# Fitting a minibinder to a helical face of a Stappia protein

Let's begin with the surface the binder covers. It is built from helices, and it mixes hydrophobic side chains with polar and charged ones. It belongs to our target, a DUF4376 domain-containing protein from Stappia.

Here is the target sequence: MTQQDTRYAVRPDGTSPQVFIGTGVSQGLMEVPTPPPATGASAYDFETGTWVPYEPPVDLHAHLSAIRRAHETGGVTVTIGSDTIEVATDQEGRTNLLGARVAAQEVPGFATVWSANNGRFPLDGAGIIALSDAVLAHINGAFVAQDVVAEDIDAGTLTTPAEVEAAFAAAVAGV

And here is the starting minibinder, 65 residues long: SKEEKEEKAFAIVLEMLAILTGDAGYEPSPEEEFELYRGLRKIQKEDPEFFKRIFKKALEAFKAR

Computed backbone of the complex, before any changes:
């Protein structure tokens, strides 16, 4: 009886190692006699009976979507008058700012003290509207940049995560 | 079909606004967000003046909520 009924399996090409307890190994997998290494990506080499280093292909579009969301929600710096305001752009920040924009449009003389990431700033209605416009532009800019880079991935001119990251940073700067 | 196209574009814009503000009741994956954006951009590229009109109507409807 092997070690506590632990079983190891891989795809036919040796990739995607999985561990099973008990009697069932998933259909389409091939059982192997040894566990994968504890660290590092590995594939089983059936010719040698050993595990070899393996780096799975990176989904470049998924990576791009993740870095776009990180940028989109990472805040934006907005200058209003002499104030440099670091505005939160996560869902809570957007919700609070949209609420303030509605008030600025409905209430003559509206003013508030805006709590930003770098301090508190007195703003009138025009300032709040300008702030919300900048946040919307920041969000749209992130998506526009992603669209530009996604086309380059599809064209095959970007093939690594590092190239995608650099292209996204450049596209954002050009927005 | 023009009215159907307008209704669908309006709904997509309202959904994007709800997602961006956390008002949608769910959180899409980054990939799902991008696919929604690509739908909006396709509409914008095909008929920019139509998109401007729909976006303005949707934003005003969203603010009235």
């Amino acid at each position: 009886m092997t070690q506590q009924d632990t079983r190891y399996a891989v795809r036919p090409d040796g990739t995607s190692p999985q561990v099973f307890i008990g009697t069932g190994v998933s259909q389409g997998l091939m059982e192997v006699p040894t566990p994968p290494p504890a660290t590092g990506a590995s594939a089983y080499d059936f010719e040698t009976g050993t595990w070899v280093p393996y780096e799975p292909p990176v989904d470049l579009h998924a990576h791009l979507s993740a870095i776009r969301r990180a940028h989109e929600t990472g805040g934006v710096t907005v200058t209003i008058g002499s104030d440099t305001i670091e505005v939160a752009t996560d869902q809570e920040g957007r919700t609070n700012l949209l609420g303030a924009r509605v008030a600025a449009q409905e209430v003559p003389g509206f003013a508030t003290v805006w709590s930003a990431n770098n301090g508190r700033f007195p703003l009138d209605g025009a300032g709040i509207i300008a702030l919300s416009d900048a946040v919307l532009a920041h969000i749209n800019g992130a998506f526009v940049a992603q669209d530009v880079v996604a086309e380059d991935i599809d064209a095959g001119t970007l093939t690594t995560p590092a190239e995608v990251e650099a292209a996204f940073a450049a596209a954002v700067a050009g927005v | 079909s023009k009215e159907e196209k307008e209704e669908k574009a309006f709904a997509i814009v309202l959904e994007m606004l709800a997602i961006l503000t956390g008002d949608a009741g769910y959180e899409p994956s980054p990939e799902e967000e991008f696919e929604l954006y690509r739908g909006l951009r396709k509409i914008q590229k095909e008929d920019p003046e139509f998109f401007k009109r729909i976006f303005k109507k949707a934003l005003e409807a969203f603010k009235a909520r």

Every structure here is predicted, and every verdict on binding is computed from those structures, not measured. The starting design has no reliable placement on the target. Each trial mutates the best design so far and is compared with it.

## Trial 1: Positions 20, 31 and 41

We change Leu20 to Ile in the binder's first helix, and Glu31 to Asp and Arg41 to Asp in its second. The model suggests that these mutations lower affinity. Neither version docks convincingly, so contacts cannot tell us why, and we keep the starting design.

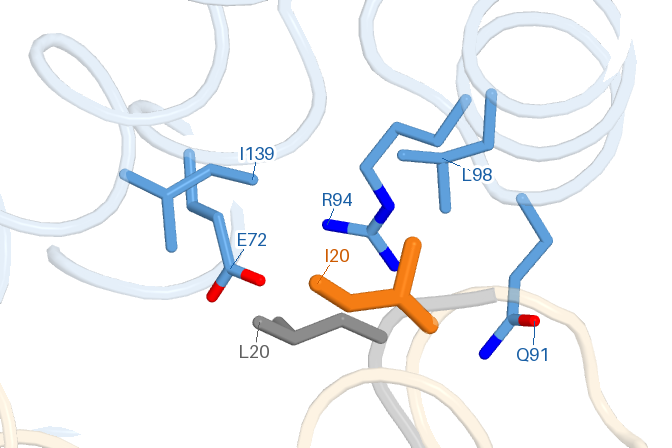
Leu20 to Ile near target Gln91, Arg94 and Leu98, with the old side chain gray, the new one orange and target residues blue. Dashes in these pictures mark polar contacts in a single prediction; a bond that most other predictions lack is treated as absent in the text.

## Trial 2: Positions 22, 28 and 33

Next come Gly22 to Glu in the first helix, Pro28 to Ala in the loop and Glu33 to Lys in the second helix. Together they make a poorer predicted binder. Again there is no trustworthy interface to explain the result, and we drop them.

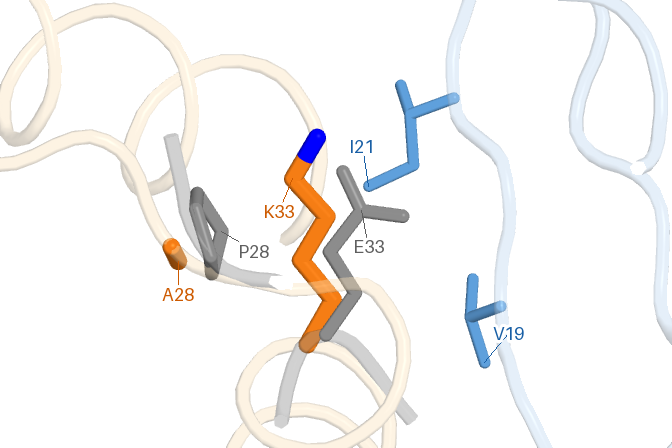
Glu33 to Lys and Pro28 to Ala, with target Val19 and Ile21 and the old binder laid onto the new pose.

## Trial 3: Position 34

Changing Phe34 to Tyr, in the second helix, strengthens the predicted association. For the first time, the binder settles into a credible pose. Tyr34 packs against target Gln146 and Asp147 and hydrogen-bonds to that aspartate.

Notice that we have added only a hydroxyl. A ring that can also donate a hydrogen bond suits a carboxylate neighbor, and that probably helps fix the binder in place. We carry Tyr34 forward.

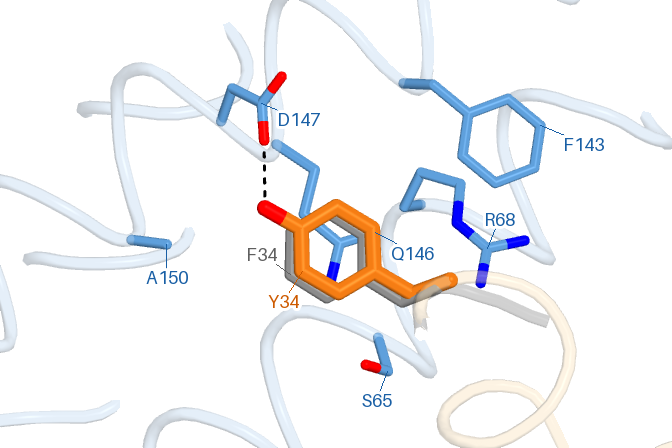
Phe34 to Tyr, with target Phe143, Gln146 and Asp147.

## Trial 4: Positions 20, 27 and 34

Now take Leu20 to Tyr, Glu27 to Asp and Tyr34 to Asp. It would seem from the prediction that affinity falls sharply. The pose is no longer reliable.

Before, Leu20 lay against target Arg94 with a backbone hydrogen bond, and loop residue Glu27 formed a salt bridge with target Arg69. Asp34 would trade the ring for a negative charge beside target Asp147. That is a plausible culprit, though we cannot separate the mutations. We keep none.

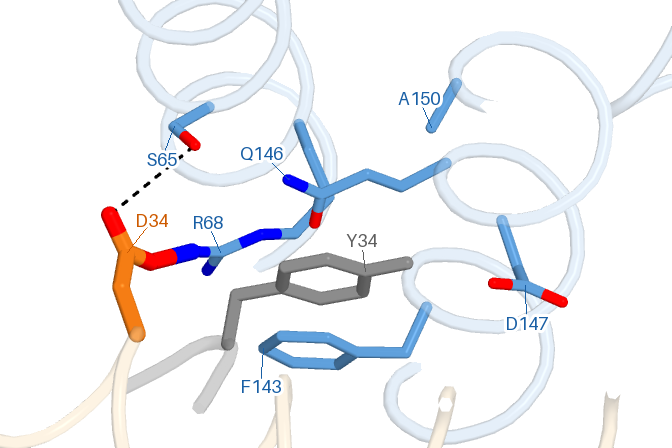
Tyr34 to Asp, with target Arg68, Gln146 and Asp147.

## Trial 5: Position 29

Once we change Ser29 to Ala in the loop, the binder is predicted to be neither tighter nor weaker. A backbone hydrogen bond to target Arg69 fades to a glancing contact, while binder Met16 comes to rest on target Phe143. The changes may offset each other, or both may be minor. Ser29 stays.

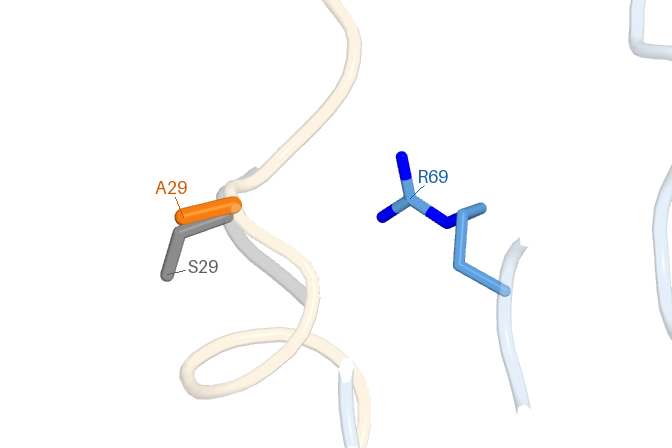
Ser29 to Ala beside target Arg69.

## Trial 6: Position 27

The model suggests that changing Glu27 to Arg leaves affinity lower than before. The salt bridge to target Arg69 is gone. The new arginine packs against that residue and pairs with target Glu72, but it also brings positive charge close to target Arg69 and Arg94. Elsewhere, binder Phe62 loses touch with target Leu98. Repulsion and lost packing probably outweigh the new pairing, so we retain Glu27.

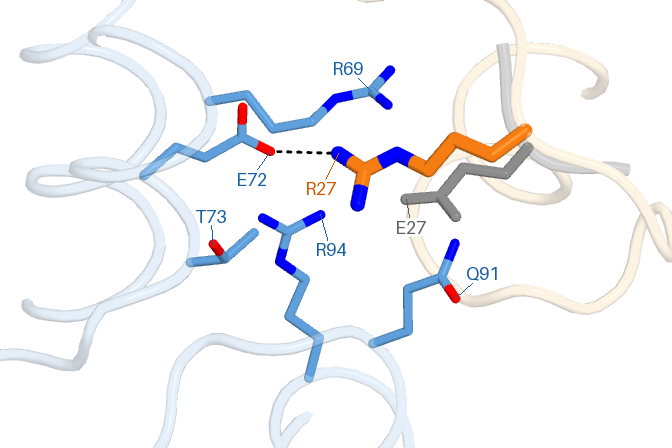
Glu27 to Arg among target Arg69, Glu72 and Arg94.

## Trial 7: Positions 31, 33 and 62

Here we combine Glu31 to Asp, Glu33 to Val and Phe62 to Val, making a much poorer predicted binder. It no longer docks with confidence.

In the best design so far, Glu31 packs on target Ala62 and Ser65. Glu33 pairs with target Arg68 and Arg69 and touches target Phe143, while Phe62, in the third helix, rests on target Leu98. Every replacement is shorter, so lost reach is a reasonable guess. We discard the set.

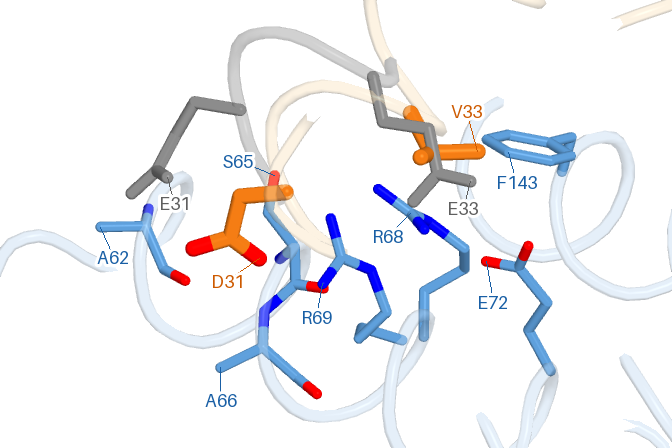
Glu33 to Val and Glu31 to Asp, laid onto the earlier pose, with target Ser65, Arg68, Arg69 and Phe143.

## Trial 8: Positions 29, 34 and 37

Changing Ser29 to Asp, Tyr34 to His and Tyr37 to Ile greatly weakens the predicted association. No dependable pose remains.

Ser29 offered a backbone hydrogen bond to target Arg69. Both tyrosines hydrogen-bonded to target Asp147, and Tyr37, in the second helix, also packed on target Phe143. Histidine is shorter and isoleucine has no polar tip, so the hold on that aspartate may be what suffers. We set these mutations aside.

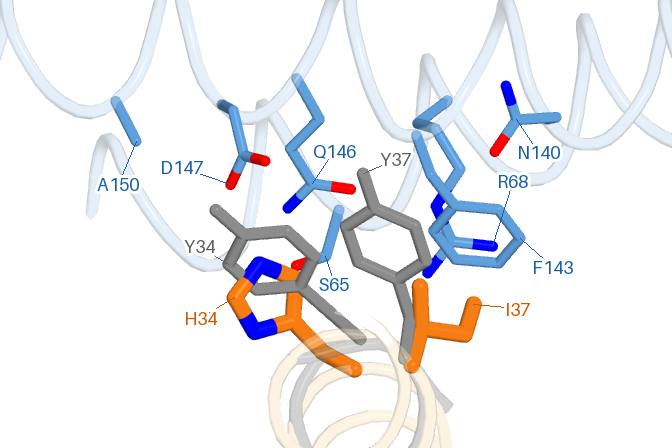
Tyr34 to His and Tyr37 to Ile, laid onto the earlier pose, with target Phe143, Gln146 and Asp147.

## Trial 9: Position 21

Changing Thr21 to Ser, in the first helix, would seem to leave predicted affinity where it was. The hydrogen bond to target Thr95 comes from the binder's backbone and survives, which may be why the methyl group is dispensable. Binder Met16 again picks up target Phe143, with no evident benefit. We stay with Thr21.

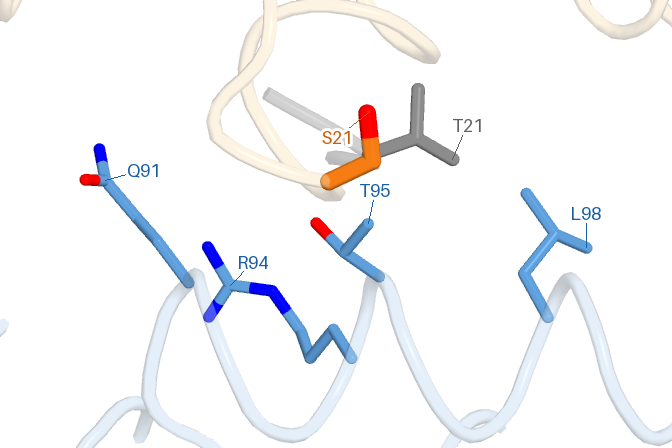
Thr21 to Ser, with target Gln91, Arg94 and Thr95.

## Trial 10: Positions 30, 33 and 34

Once we introduce Pro30 to Ala, Glu33 to Met and Tyr34 to Met, the binder is predicted to be far weaker. Its placement becomes uncertain.

Pro30, early in the second helix, had packed against target Ser65, Ala66 and Arg69, with a backbone hydrogen bond to target Arg68. The methionines can reproduce neither Glu33's salt bridges nor Tyr34's hydroxyl. Losing Tyr34 is suspect, given trial 3, but it is not isolated here. Nothing carries forward.

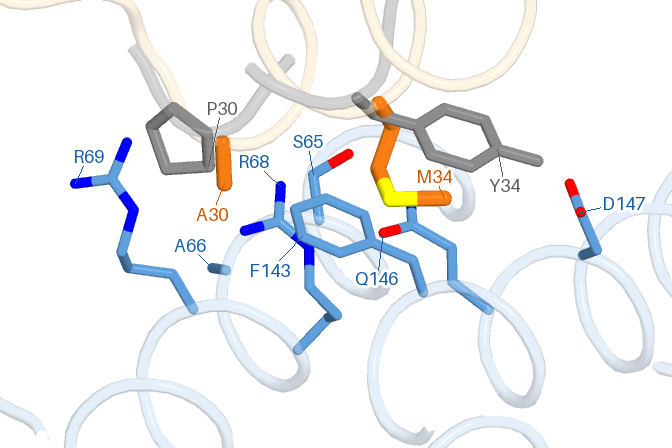
Tyr34 to Met and Pro30 to Ala, laid onto the earlier pose, with target Ser65, Arg69 and Asp147.

## Trial 11: Position 37

The model suggests that changing Tyr37 to Leu leaves affinity far lower. This mutation alone costs us the pose. Leucine is hydrophobic, but it has no flat ring to lay against target Phe143 and no hydroxyl for target Asp147. We infer that hydrophobicity is not enough here, and we keep Tyr37.

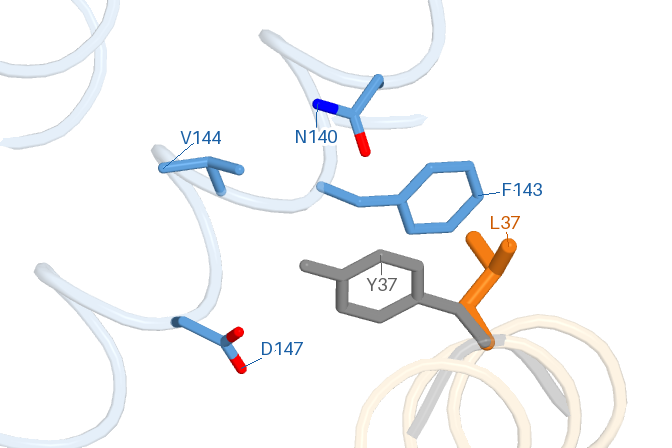
Tyr37 to Leu, laid onto the earlier pose, with target Phe143, Val144 and Asp147.

## Trial 12: Position 38

Changing Arg38 to Asn, also in the second helix, makes a much poorer predicted binder. Confidence in the pose disappears, yet Arg38 only grazed target Asp147, so direct contacts don't explain this. Longer-range attraction or helix stability could be involved. Arg38 stays.

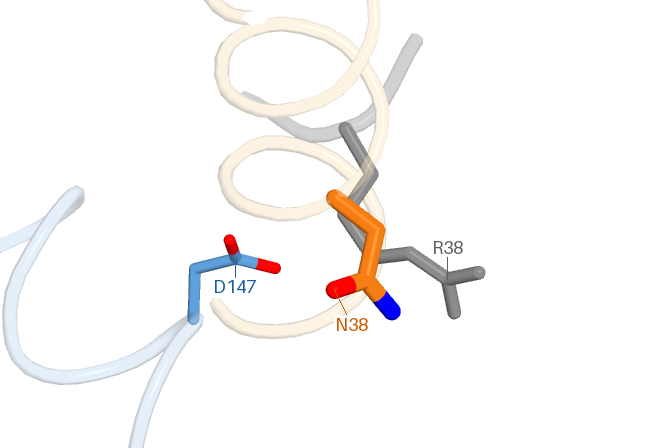
Arg38 to Asn near target Asp147.

## Trial 13: Positions 19, 37 and 62

Together, Ile19 to Glu, Tyr37 to Lys and Phe62 to Tyr weaken the predicted association severely. We again have no reliable pose.

Ile19, in the first helix, only brushed target Gln91 and Arg94, while Phe62 packed on target Leu98. Lys37 could in principle pair with target Asp147, but it lacks the ring that met target Phe143. That fits trial 11, although the other mutations may contribute. We reject the combination.

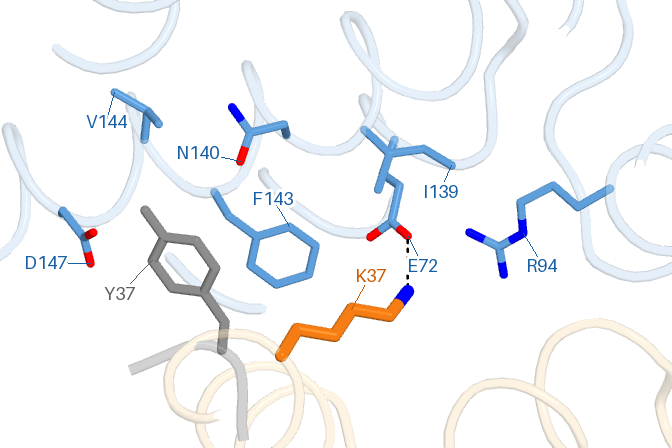
Tyr37 to Lys, with target Asn140, Phe143 and Asp147.

## Trial 14: Positions 31, 34 and 38

With Glu31 to Leu, Tyr34 to Ile and Arg38 to Lys, predicted affinity would seem to be much lower. The binder has no convincing placement.

Leu31 puts a greasy side chain where glutamate met target Ala62 and Ser65, and Ile34 cannot offer target Asp147 a side-chain hydrogen bond. Lys38 preserves the positive charge, which is not enough in this company. We cannot apportion the loss, and we keep none of them.

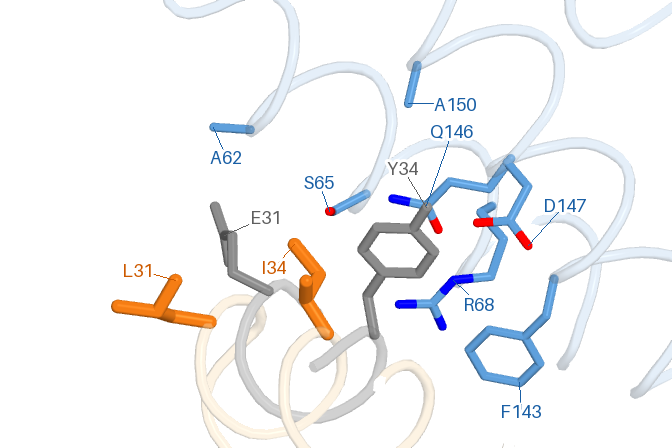
Tyr34 to Ile and Glu31 to Leu, laid onto the earlier pose, with target Ala62, Ser65 and Asp147.

## Trial 15: Positions 22, 28 and 30

Once we change Gly22 to Tyr, Pro28 to Leu and Pro30 to Asp, the binder is predicted to be much tighter. Tyr22 packs on target Gln91, which glycine scarcely reached. Leu28 gives up proline's backbone hydrogen bond to target Arg69 and makes no lasting contact. Asp30 keeps the packing on target Ser65 and Arg69 and the backbone bond to target Arg68, and its charge may suit those arginines.

The whole pose also shifts. Binder Glu7 now hydrogen-bonds to target Asn140, and binder Lys8 settles against target Asp133, though near the like charge of target Arg101. Binder Leu20 and Thr21 lose their backbone bonds to the target, and binder Glu27 loses its salt bridge.

Removing two prolines and a glycine changes the shapes the backbone can adopt, so the gain may lie in this reseating. No mutation earns the credit alone, and we carry all three forward.

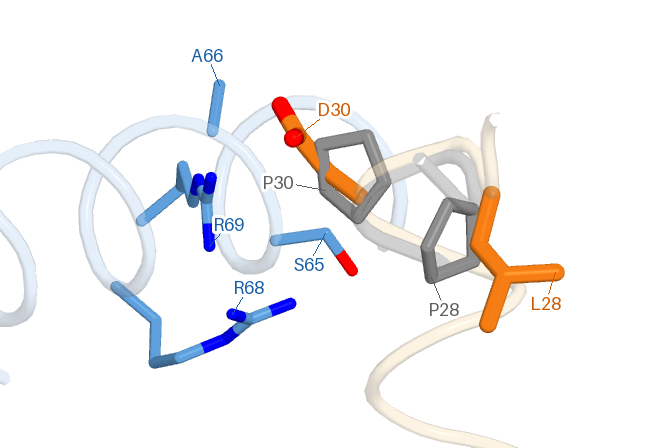
Pro30 to Asp and Pro28 to Leu, with target Ser65, Arg68 and Arg69.

## Trial 16: Positions 8, 18 and 33

The model suggests that Lys8 to Arg, Ala18 to Met and Glu33 to Trp leave affinity higher than before. In the first helix, Arg8 retains lysine's salt bridge to target Asp133 and remains near target Arg101. Ala18 hardly reached target Gln91 and Arg94, whereas Met18 packs on target Phe143.

Trp33 also packs on that phenylalanine. It surrenders glutamate's salt bridges to target Arg68 and Arg69, but removes a negative charge near target Glu72. Fuller burial of target Phe143 may repay the trade, although the mutations are only tested together. We keep them all.

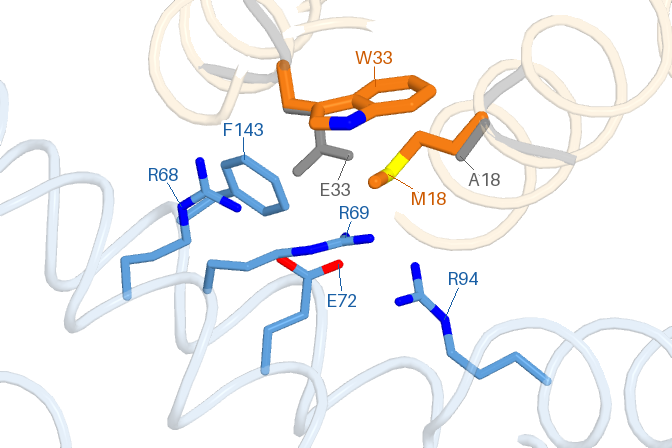
Glu33 to Trp and Ala18 to Met, with target Arg68, Arg69, Glu72 and Phe143.

## What this target asks of a binder

The best design overall combines trials 3, 15 and 16. It has a confidently modelled interface and is predicted to bind far better than the start.

Here is its sequence: SKEEKEERAFAIVLEMLMILTYDAGYELSDEEWYELYRGLRKIQKEDPEFFKRIFKKALEAFKAR

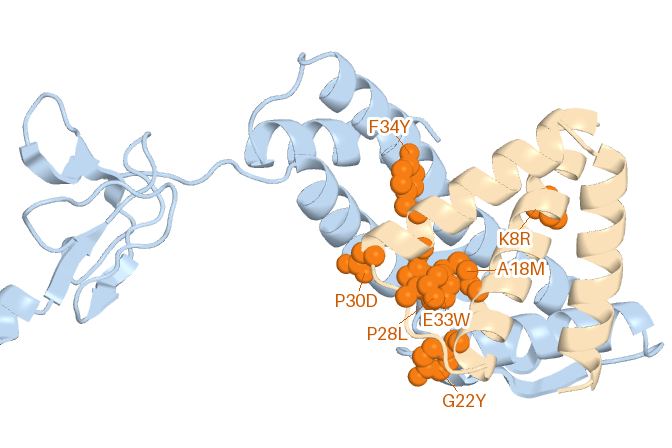
The whole final complex, with the target pale blue, the binder pale orange and side chains that differ from the start as orange spheres.

The predictions favor tyrosines at binder positions 34 and 37, and single mutations support both. In the final model, Tyr34 hydrogen-bonds to target Asp147, while Tyr37 packs on target Phe143, Val144 and Asp147. They also favor surrounding target Phe143 with large hydrophobic side chains, here binder Leu14, Met18 and Trp33, although those are not tested individually.

Nonpolar packing continues with binder Ala11 and Ile12 on target Leu136, and binder Ile19 and Phe62 on target Leu98. Binder Tyr22 rests on target Gln91, and binder Asp30 and Glu31 on target Ser65. Charges pair up too: binder Arg8 with target Asp133, binder Glu15 with target Arg94, and binder Lys63 with target Glu106.

As for what to avoid, the predictions, made in the earlier pose, argue against losing either ring or hydroxyl at binder positions 34 and 37, putting asparagine at 38, or placing a positive charge at 27, beside the target's arginines.